The target was protein archease: MTYKYLEHEADVGILAIGKTLEEAFSEGAKAMFNVMVDIEGVGAKKEVGIKCKAKDIPALFVEWLNELINKRDVEEMFFSEFKVSVKKNEGYELTGKAIGEKINLDIHQVKTEVKAATYSGLKFEEKNKKYYLQCVLDI

The starting nanobody, numbered sequentially, was: QVQLQESGGGLVEAGGSLRLSCLGSGLDLSRFIVGWFRQAPGKEREFVASIGRIDNSTNYADSVKGRFTISRDNAKNTVYLQMSSLKPEDTAVYYCAGLSFSRGLVWGQGTQVTVSS

Backbone model:
Amino acid sequence: MTYKYLEHEADVGILAIGKTLEEAFSEGAKAMFNVMVDIEGVGAKKEVGIKCKAKDIPALFVEWLNELINKRDVEEMFFSEFKVSVKKNEGYELTGKAIGEKINLDIHQVKTEVKAATYSGLKFEEKNKKYYLQCVLDI
Amino acid sequence: QVQLQESGGGLVEAGGSLRLSCLGSGLDLSRFIVGWFRQAPGKEREFVASIGRIDNSTNYADSVKGRFTISRDNAKNTVYLQMSSLKPEDTAVYYCAGLSFSRGLVWGQGTQVTVSS
Repeated sequence: MTYKYLEHEADVGILAIGKTLEEAFSEGAKAMFNVMVDIEGVGAKKEVGIKCKAKDIPALFVEWLNELINKRDVEEMFFSEFKVSVKKNEGYELTGKAIGEKINLDIHQVKTEVKAATYSGLKFEEKNKKYYLQCVLDI
Repeated sequence: QVQLQESGGGLVEAGGSLRLSCLGSGLDLSRFIVGWFRQAPGKEREFVASIGRIDNSTNYADSVKGRFTISRDNAKNTVYLQMSSLKPEDTAVYYCAGLSFSRGLVWGQGTQVTVSS
């Protein structure tokens, strides 16, 4: 249900918190895009489908964020809203949607570029009926 | 040193035309969303025009629609701003800016355009 920025010397750490795993994934995505652009200025006008897989939840979080970066590049869009569904099989599968609009230098307040989500500082905790996910973004 | 290099500015009479160029020096502009911005003395920098990386879609500020055209020549690694029907109000320093997903937002040094009445 929220996100925070963690102290990190040259890069940016994010901490995503949700009442569900899917909400934590969505908040992590919002945190990442708000590093790149003022996310409040990004309209939710077009959907892009997201699929990714990983062996565990922390790895899935990194794959989720990196697939969003790929879609930003391929679709030339910023995203501001996210829908996530996670299914457990032998590992984990994520099916989701990123909602945003075409990059428009007139209206979008571009900030710091994010090159990748990394495994640095990667942590997953489930406590007090909340889900906590964190990692470091390579900027 | 990698940067954007603007050229083509100068002094022109009202109603005249100029063509600005933005050359990628050590940057492959085909990988950039490119825009032109301008700043008149004592005013904030404002958006003028932009051209998309993938589909070359264009956007223009209302104040220049129908008079300015942005275009891209990837073979020359250059983005152009063709300015027509120039007005004294178009007088400003014009900046090229590029957004890439590996370098973020990169700015040129600017080129002066002066439109005399």

All structures and binding outcomes described here were computed, and none was measured.

## Mutant 1

Relative to the starting nanobody, Leu99→Ile with Phe101→Trp was predicted to bind far worse. In CDR3, Leu99 had rested against target Ile103 and Val110, and Phe101 against target Arg72, Asp73, Ile103 and Glu113. Altered branching or a larger ring may have spoiled this fit, but no reliable complex emerged. The starting design remained the incumbent.

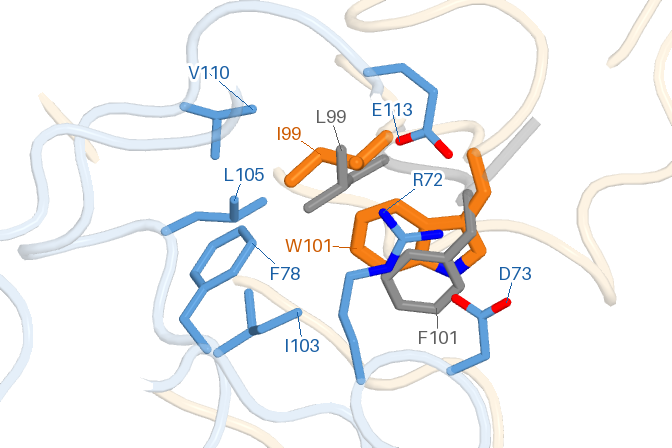
Leu99→Ile and Phe101→Trp are shown near target Arg72, Ile103 and Val110, with old side chains gray, new ones orange and target residues blue. Each close-up shows one of several predicted models, with close polar atoms joined by dashes; some don't hold up in repeat predictions, and the text doesn't count them.

## Mutant 2

As for Ile54→Met with Phe101→Ile, the nanobody ended up with weaker predicted binding than the incumbent. The edits replaced a CDR2 contact with target Glu76 and the ring lying against target Arg72 and Asp73. The mutant could not be placed with confidence, leaving the cause unresolved.

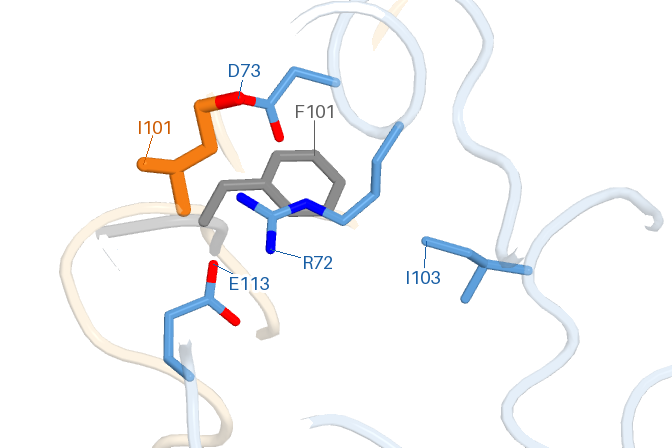
Phe101→Ile is shown with target Arg72, Asp73, Ile103 and Glu113.

## Mutant 3

The nanobody was modified through Ile33→Val and Ile54→Phe, and its predicted affinity fell sharply. Its Ile33, in CDR1, had contacted target Glu76, Ile103 and Leu105, and its Ile54 also met that glutamate. Lost hydrophobic packing or aromatic crowding was plausible, although the modelled arrangement was uncertain.

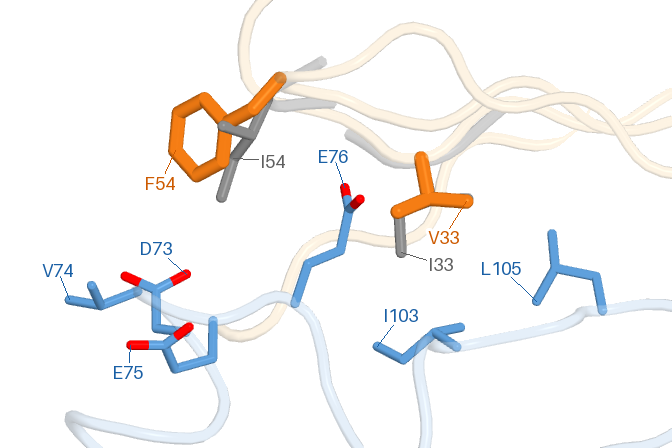
Ile33→Val and Ile54→Phe are shown with target Glu76, Ile103 and Leu105.

## Mutant 4

Asn59→Arg with Ser100→Arg gave a worse predicted binder. Asn59 in CDR2 had only grazed target Asn104, as Ser100 in CDR3 had target Glu113. No dependable pose resulted, suggesting that added positive charge was not enough to suit this partly acidic site.

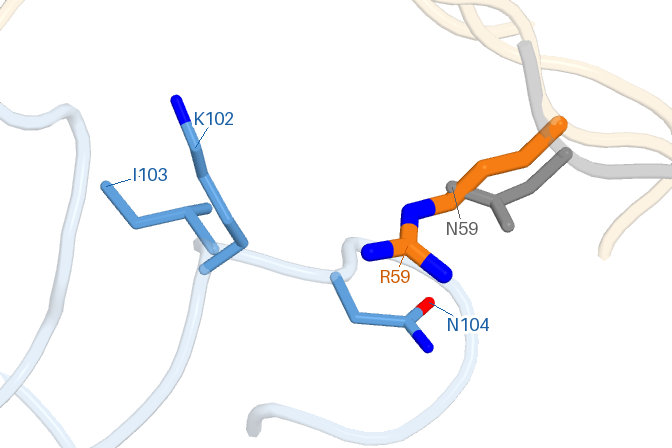
Asn59→Arg is shown with target Lys102, Ile103 and Asn104.

## Mutant 5

Against the incumbent, Gly52→Leu with Ser100→Gly was predicted to bind better, and both edits were carried forward. In CDR2, Leu52 packed against target Glu76, which glycine had hardly reached, while Ile54 gained contact with target Val74 and a backbone hydrogen bond to target Glu76. In CDR3, position 100 stayed peripheral and Phe101 lost contact with target Arg72 and Ile103. The closer CDR2 fit may have outweighed that loss.

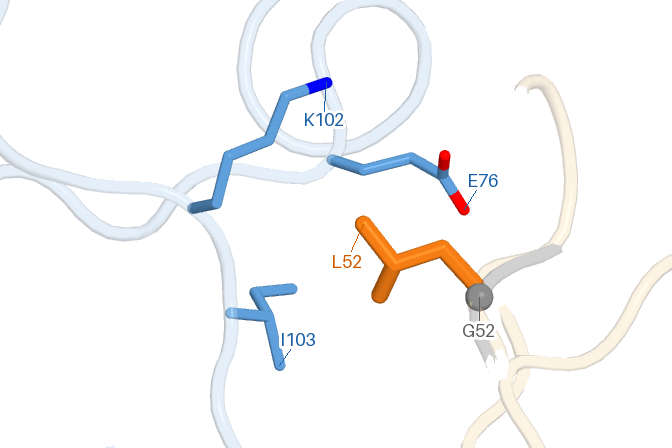
Gly52→Leu is shown with target Glu76, Lys102 and Ile103.

## Mutant 6

With Ile33→Asn and Phe101→Leu, predicted binding ended up far weaker than for the new incumbent. The nanobody's Ile33 had covered target Ile103 and Leu105, whereas its Phe101 only brushed target Glu113. A polar amide probably suited that hydrophobic pair poorly, but there was no trustworthy complex to confirm this.

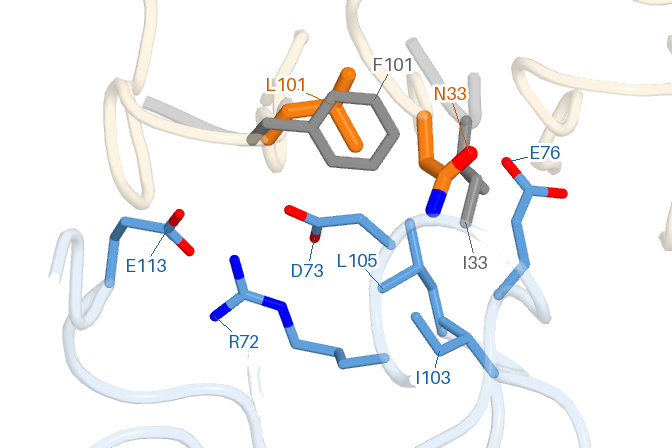
Ile33→Asn and Phe101→Leu are shown with target Ile103, Leu105 and Glu113.

## Mutant 7

When Ile33→Met and Leu99→Val were introduced, predicted affinity fell. Methionine preserved the contacts with target Ile103 and Leu105, but the shorter valine gave up packing against target Ile103 and Val110. That loss may have mattered more than the contacts gained by binder Asn59 and Phe101.

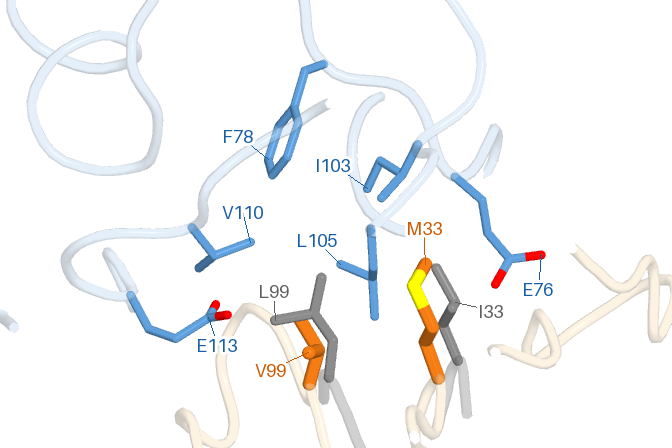
Ile33→Met and Leu99→Val are shown with target Ile103, Leu105 and Val110.

## Mutant 8

Ile54→Arg with Leu99→Ile yielded a much poorer predicted binder. Arginine retained the contacts with target Val74 and Glu76 and added a hydrogen bond to the backbone of target Asp73. Binder Ile99 reached target Val110 but no longer Ile103, suggesting that side-chain shape mattered here as well as hydrophobicity.

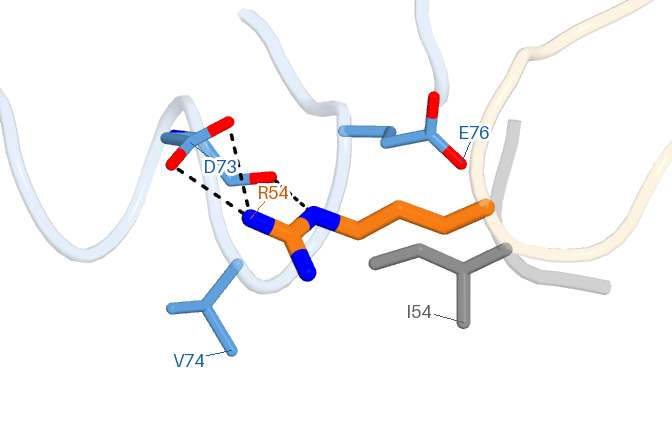
Ile54→Arg is shown with target Asp73, Val74 and Glu76.

## Mutant 9

Compared with the incumbent, Ser50→Arg with Ser102→Asn was predicted to bind far worse. Ser50 in CDR2 had sat against target Leu105, and Ser102 in CDR3 had skimmed target Glu113. A long, charged side chain may have been hard to accommodate beside the leucine, though no binding mode was established.

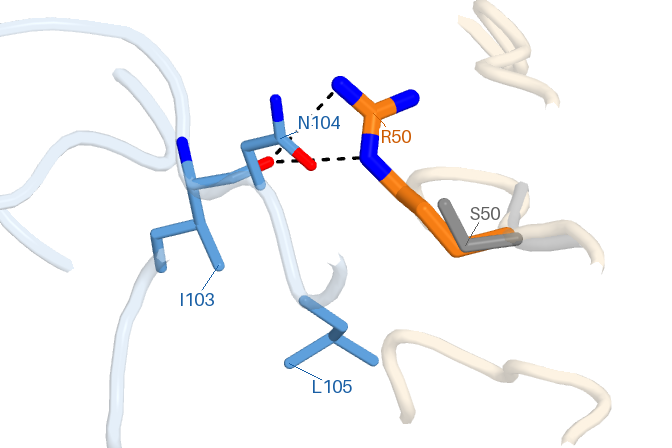
Ser50→Arg is shown with target Ile103, Asn104 and Leu105.

## Mutant 10

As for Phe32→Lys with Ile54→Arg, modelled binding ended up weaker. Arginine again added a hydrogen bond to the backbone of target Asp73, and neither residue at CDR1 position 32 touched the target consistently. The contacts did not explain the decline.

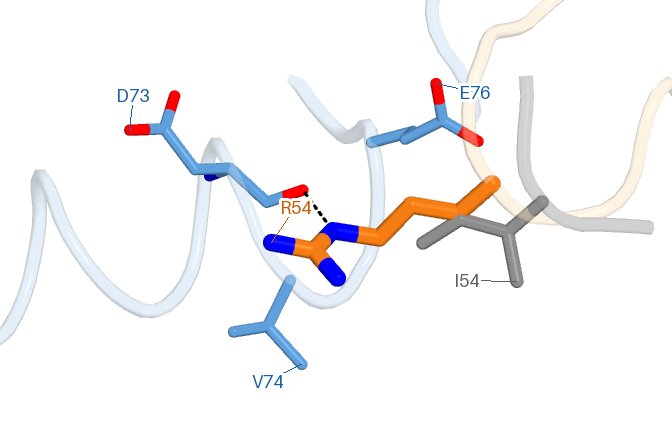
Ile54→Arg is shown beside target Asp73, Val74 and Glu76.

## Mutant 11

The nanobody was altered through Gly35→Leu and Arg53→Pro, and its computed affinity dropped steeply. Gly35 in CDR1 had scarcely met target Leu105. Arg53 in CDR2 had hydrogen-bonded to the backbone of target Asp73 and, through its own backbone, to target Glu76. Proline, lacking an amide hydrogen, could have disrupted this network, or leucine could have caused crowding; the pose was too uncertain to tell.

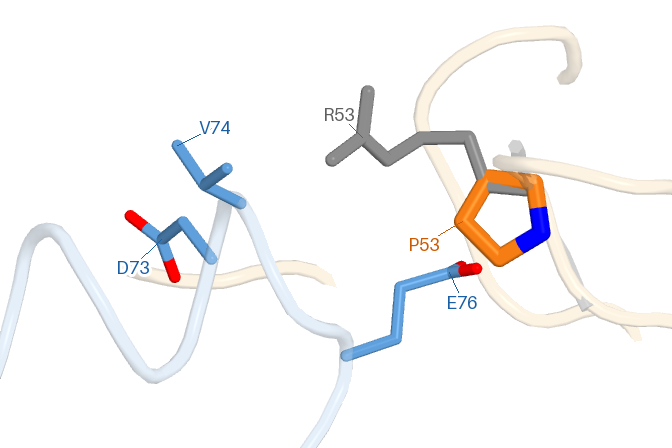
Arg53→Pro is laid onto the earlier design's pose beside target Asp73, Val74 and Glu76.

## Mutant 12

Arg53→Lys with Gly104→Asn made a weaker predicted binder. Lysine kept the backbone hydrogen bond to target Glu76 but lost arginine's bond to target Asp73. The new CDR3 asparagine bonded to the backbone of target Glu113, apparently without making up for the missing guanidinium group.

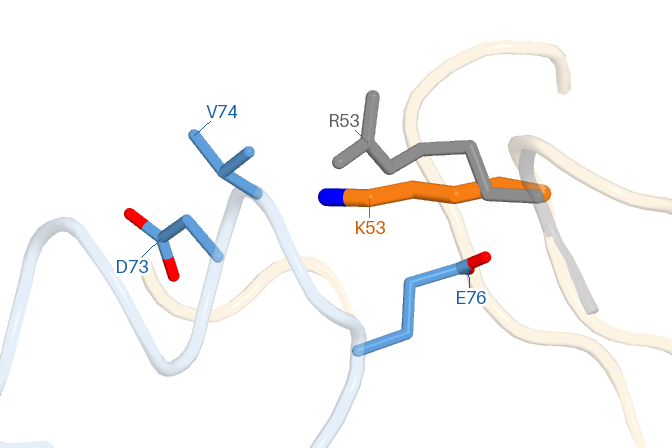
Arg53→Lys is shown with target Asp73, Val74 and Glu76.

## Mutant 13

Measured against the incumbent's prediction, Ile33→Val with Asp55→Pro was expected to bind far worse. Valine no longer reached target Ile103, and proline removed a CDR2 salt bridge to target Lys102. Binder Leu52 and Ile54 also lost their packing, despite gains by Arg53 and Leu99, suggesting that CDR2 had shifted.

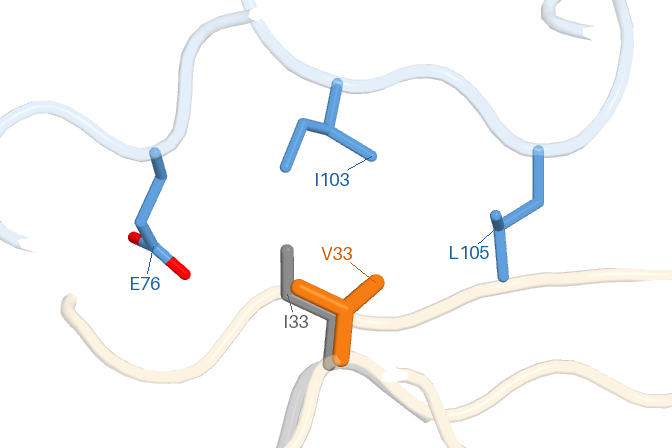
Ile33→Val is shown with target Glu76, Ile103 and Leu105.

## Mutant 14

With Ile54→Pro and Phe101→Leu, predicted binding ended up much weaker. Binder Ile54 had packed against target Val74 and Glu76 and bonded to the latter through its backbone, while binder Phe101 made only marginal contact. Proline may have broken that bond, but no convincing complex was obtained.

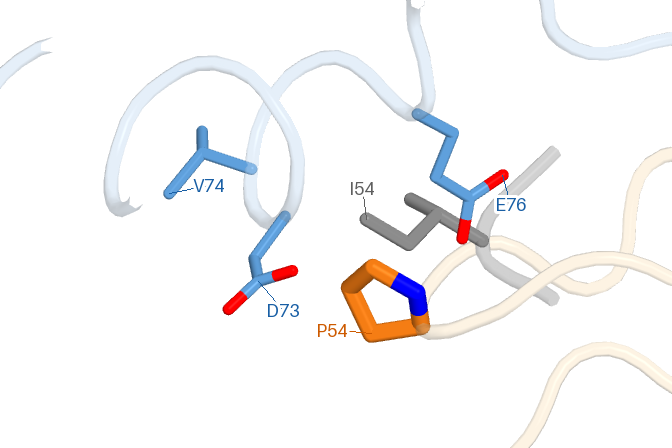
Ile54→Pro is shown with target Asp73, Val74 and Glu76.

## Mutant 15

After Val34→Thr and Asp55→Leu were introduced, expected affinity declined. CDR1 position 34 lost a faint contact with target Leu105. Binder Leu55 replaced a like-charge approach to target Glu76 with a backbone hydrogen bond, but forfeited the salt bridge to target Lys102, possibly an unfavorable exchange.

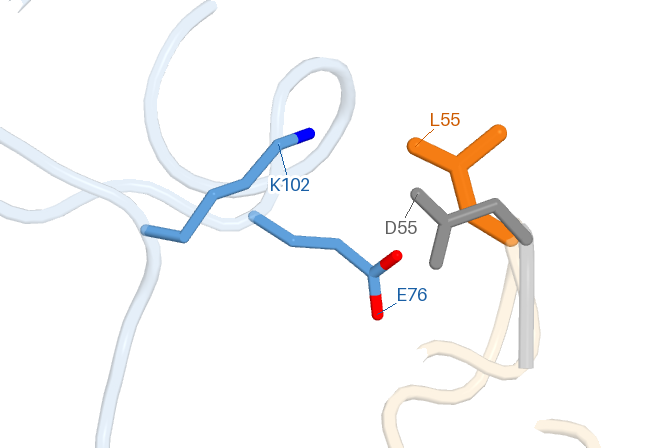
Asp55→Leu is shown with target Glu76 and Lys102.

## Mutant 16

Ile54→Thr with Ser102→Gly gave a far better predicted binder, which became the incumbent. Threonine gave up target Val74 but kept the packing and backbone bond to target Glu76, and its hydroxyl added another hydrogen bond to that residue. Binder Gly102 formed a backbone hydrogen bond to target Glu113, and binder Phe101 regained target Arg72 and Ile103, perhaps because glycine let CDR3 settle. Either edit could have driven the gain.

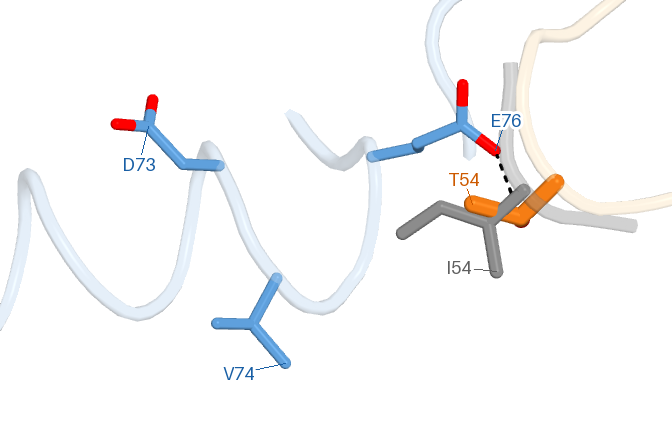
Ile54→Thr is shown with target Asp73, Val74 and Glu76.

## Mutant 17

Relative to that incumbent, Ile33→Leu with Phe101→Arg was predicted to bind better, and both edits were kept. Leucine maintained contact with target Glu76, Ile103 and Leu105. Arginine traded packing against target Arg72 and Ile103 for a salt bridge with target Asp73, a plausible source of the gain. Elsewhere, binder Leu52 reached target Lys102, while target Glu76 lost both its salt bridge with binder Arg53 and its unfavorable proximity to binder Asp55.

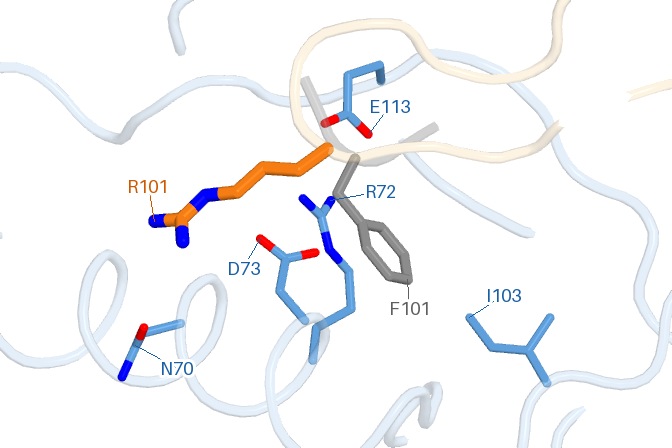
Phe101→Arg is shown with target Arg72, Asp73 and Ile103.

## The design and its interface

Mutant 17 was the best design overall: QVQLQESGGGLVEAGGSLRLSCLGSGLDLSRFLVGWFRQAPGKEREFVASILRTDNSTNYADSVKGRFTISRDNAKNTVYLQMSSLKPEDTAVYYCAGLGRGRGLVWGQGTQVTVSS

It carried Ile33→Leu, Gly52→Leu, Ile54→Thr, Ser100→Gly, Phe101→Arg and Ser102→Gly, and was predicted to bind far better than the starting nanobody, with a confidently modelled interface.

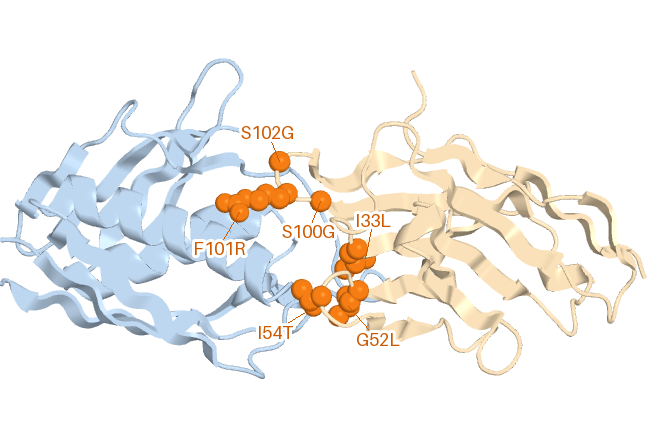
The whole complex is shown with archease pale blue, the nanobody pale orange and side chains differing from the start as orange spheres.

Because edits came in pairs, preferences at individual positions remained inferences. The predictions favored a CDR2 gathered around target Glu76, with leucine at 52 for packing, arginine at 53 to reach the backbone of target Asp73, and threonine at 54 for hydrogen bonding. The target's hydrophobic Ile103, Leu105 and Val110 were best matched by isoleucine or leucine at binder position 33 and leucine at 99, supported by framework Phe37 and Phe47. In CDR3, the predictions favored arginine at 101 opposite target Asp73, flanked by glycines, with Gly102 bonding to target Glu113.

The changes to avoid, each seen in mutants with weaker predicted binding, were proline at binder positions 53 to 55, smaller or polar residues at 33, β-branched residues at 99, loss of Asp55, and arginine at 50 or 54.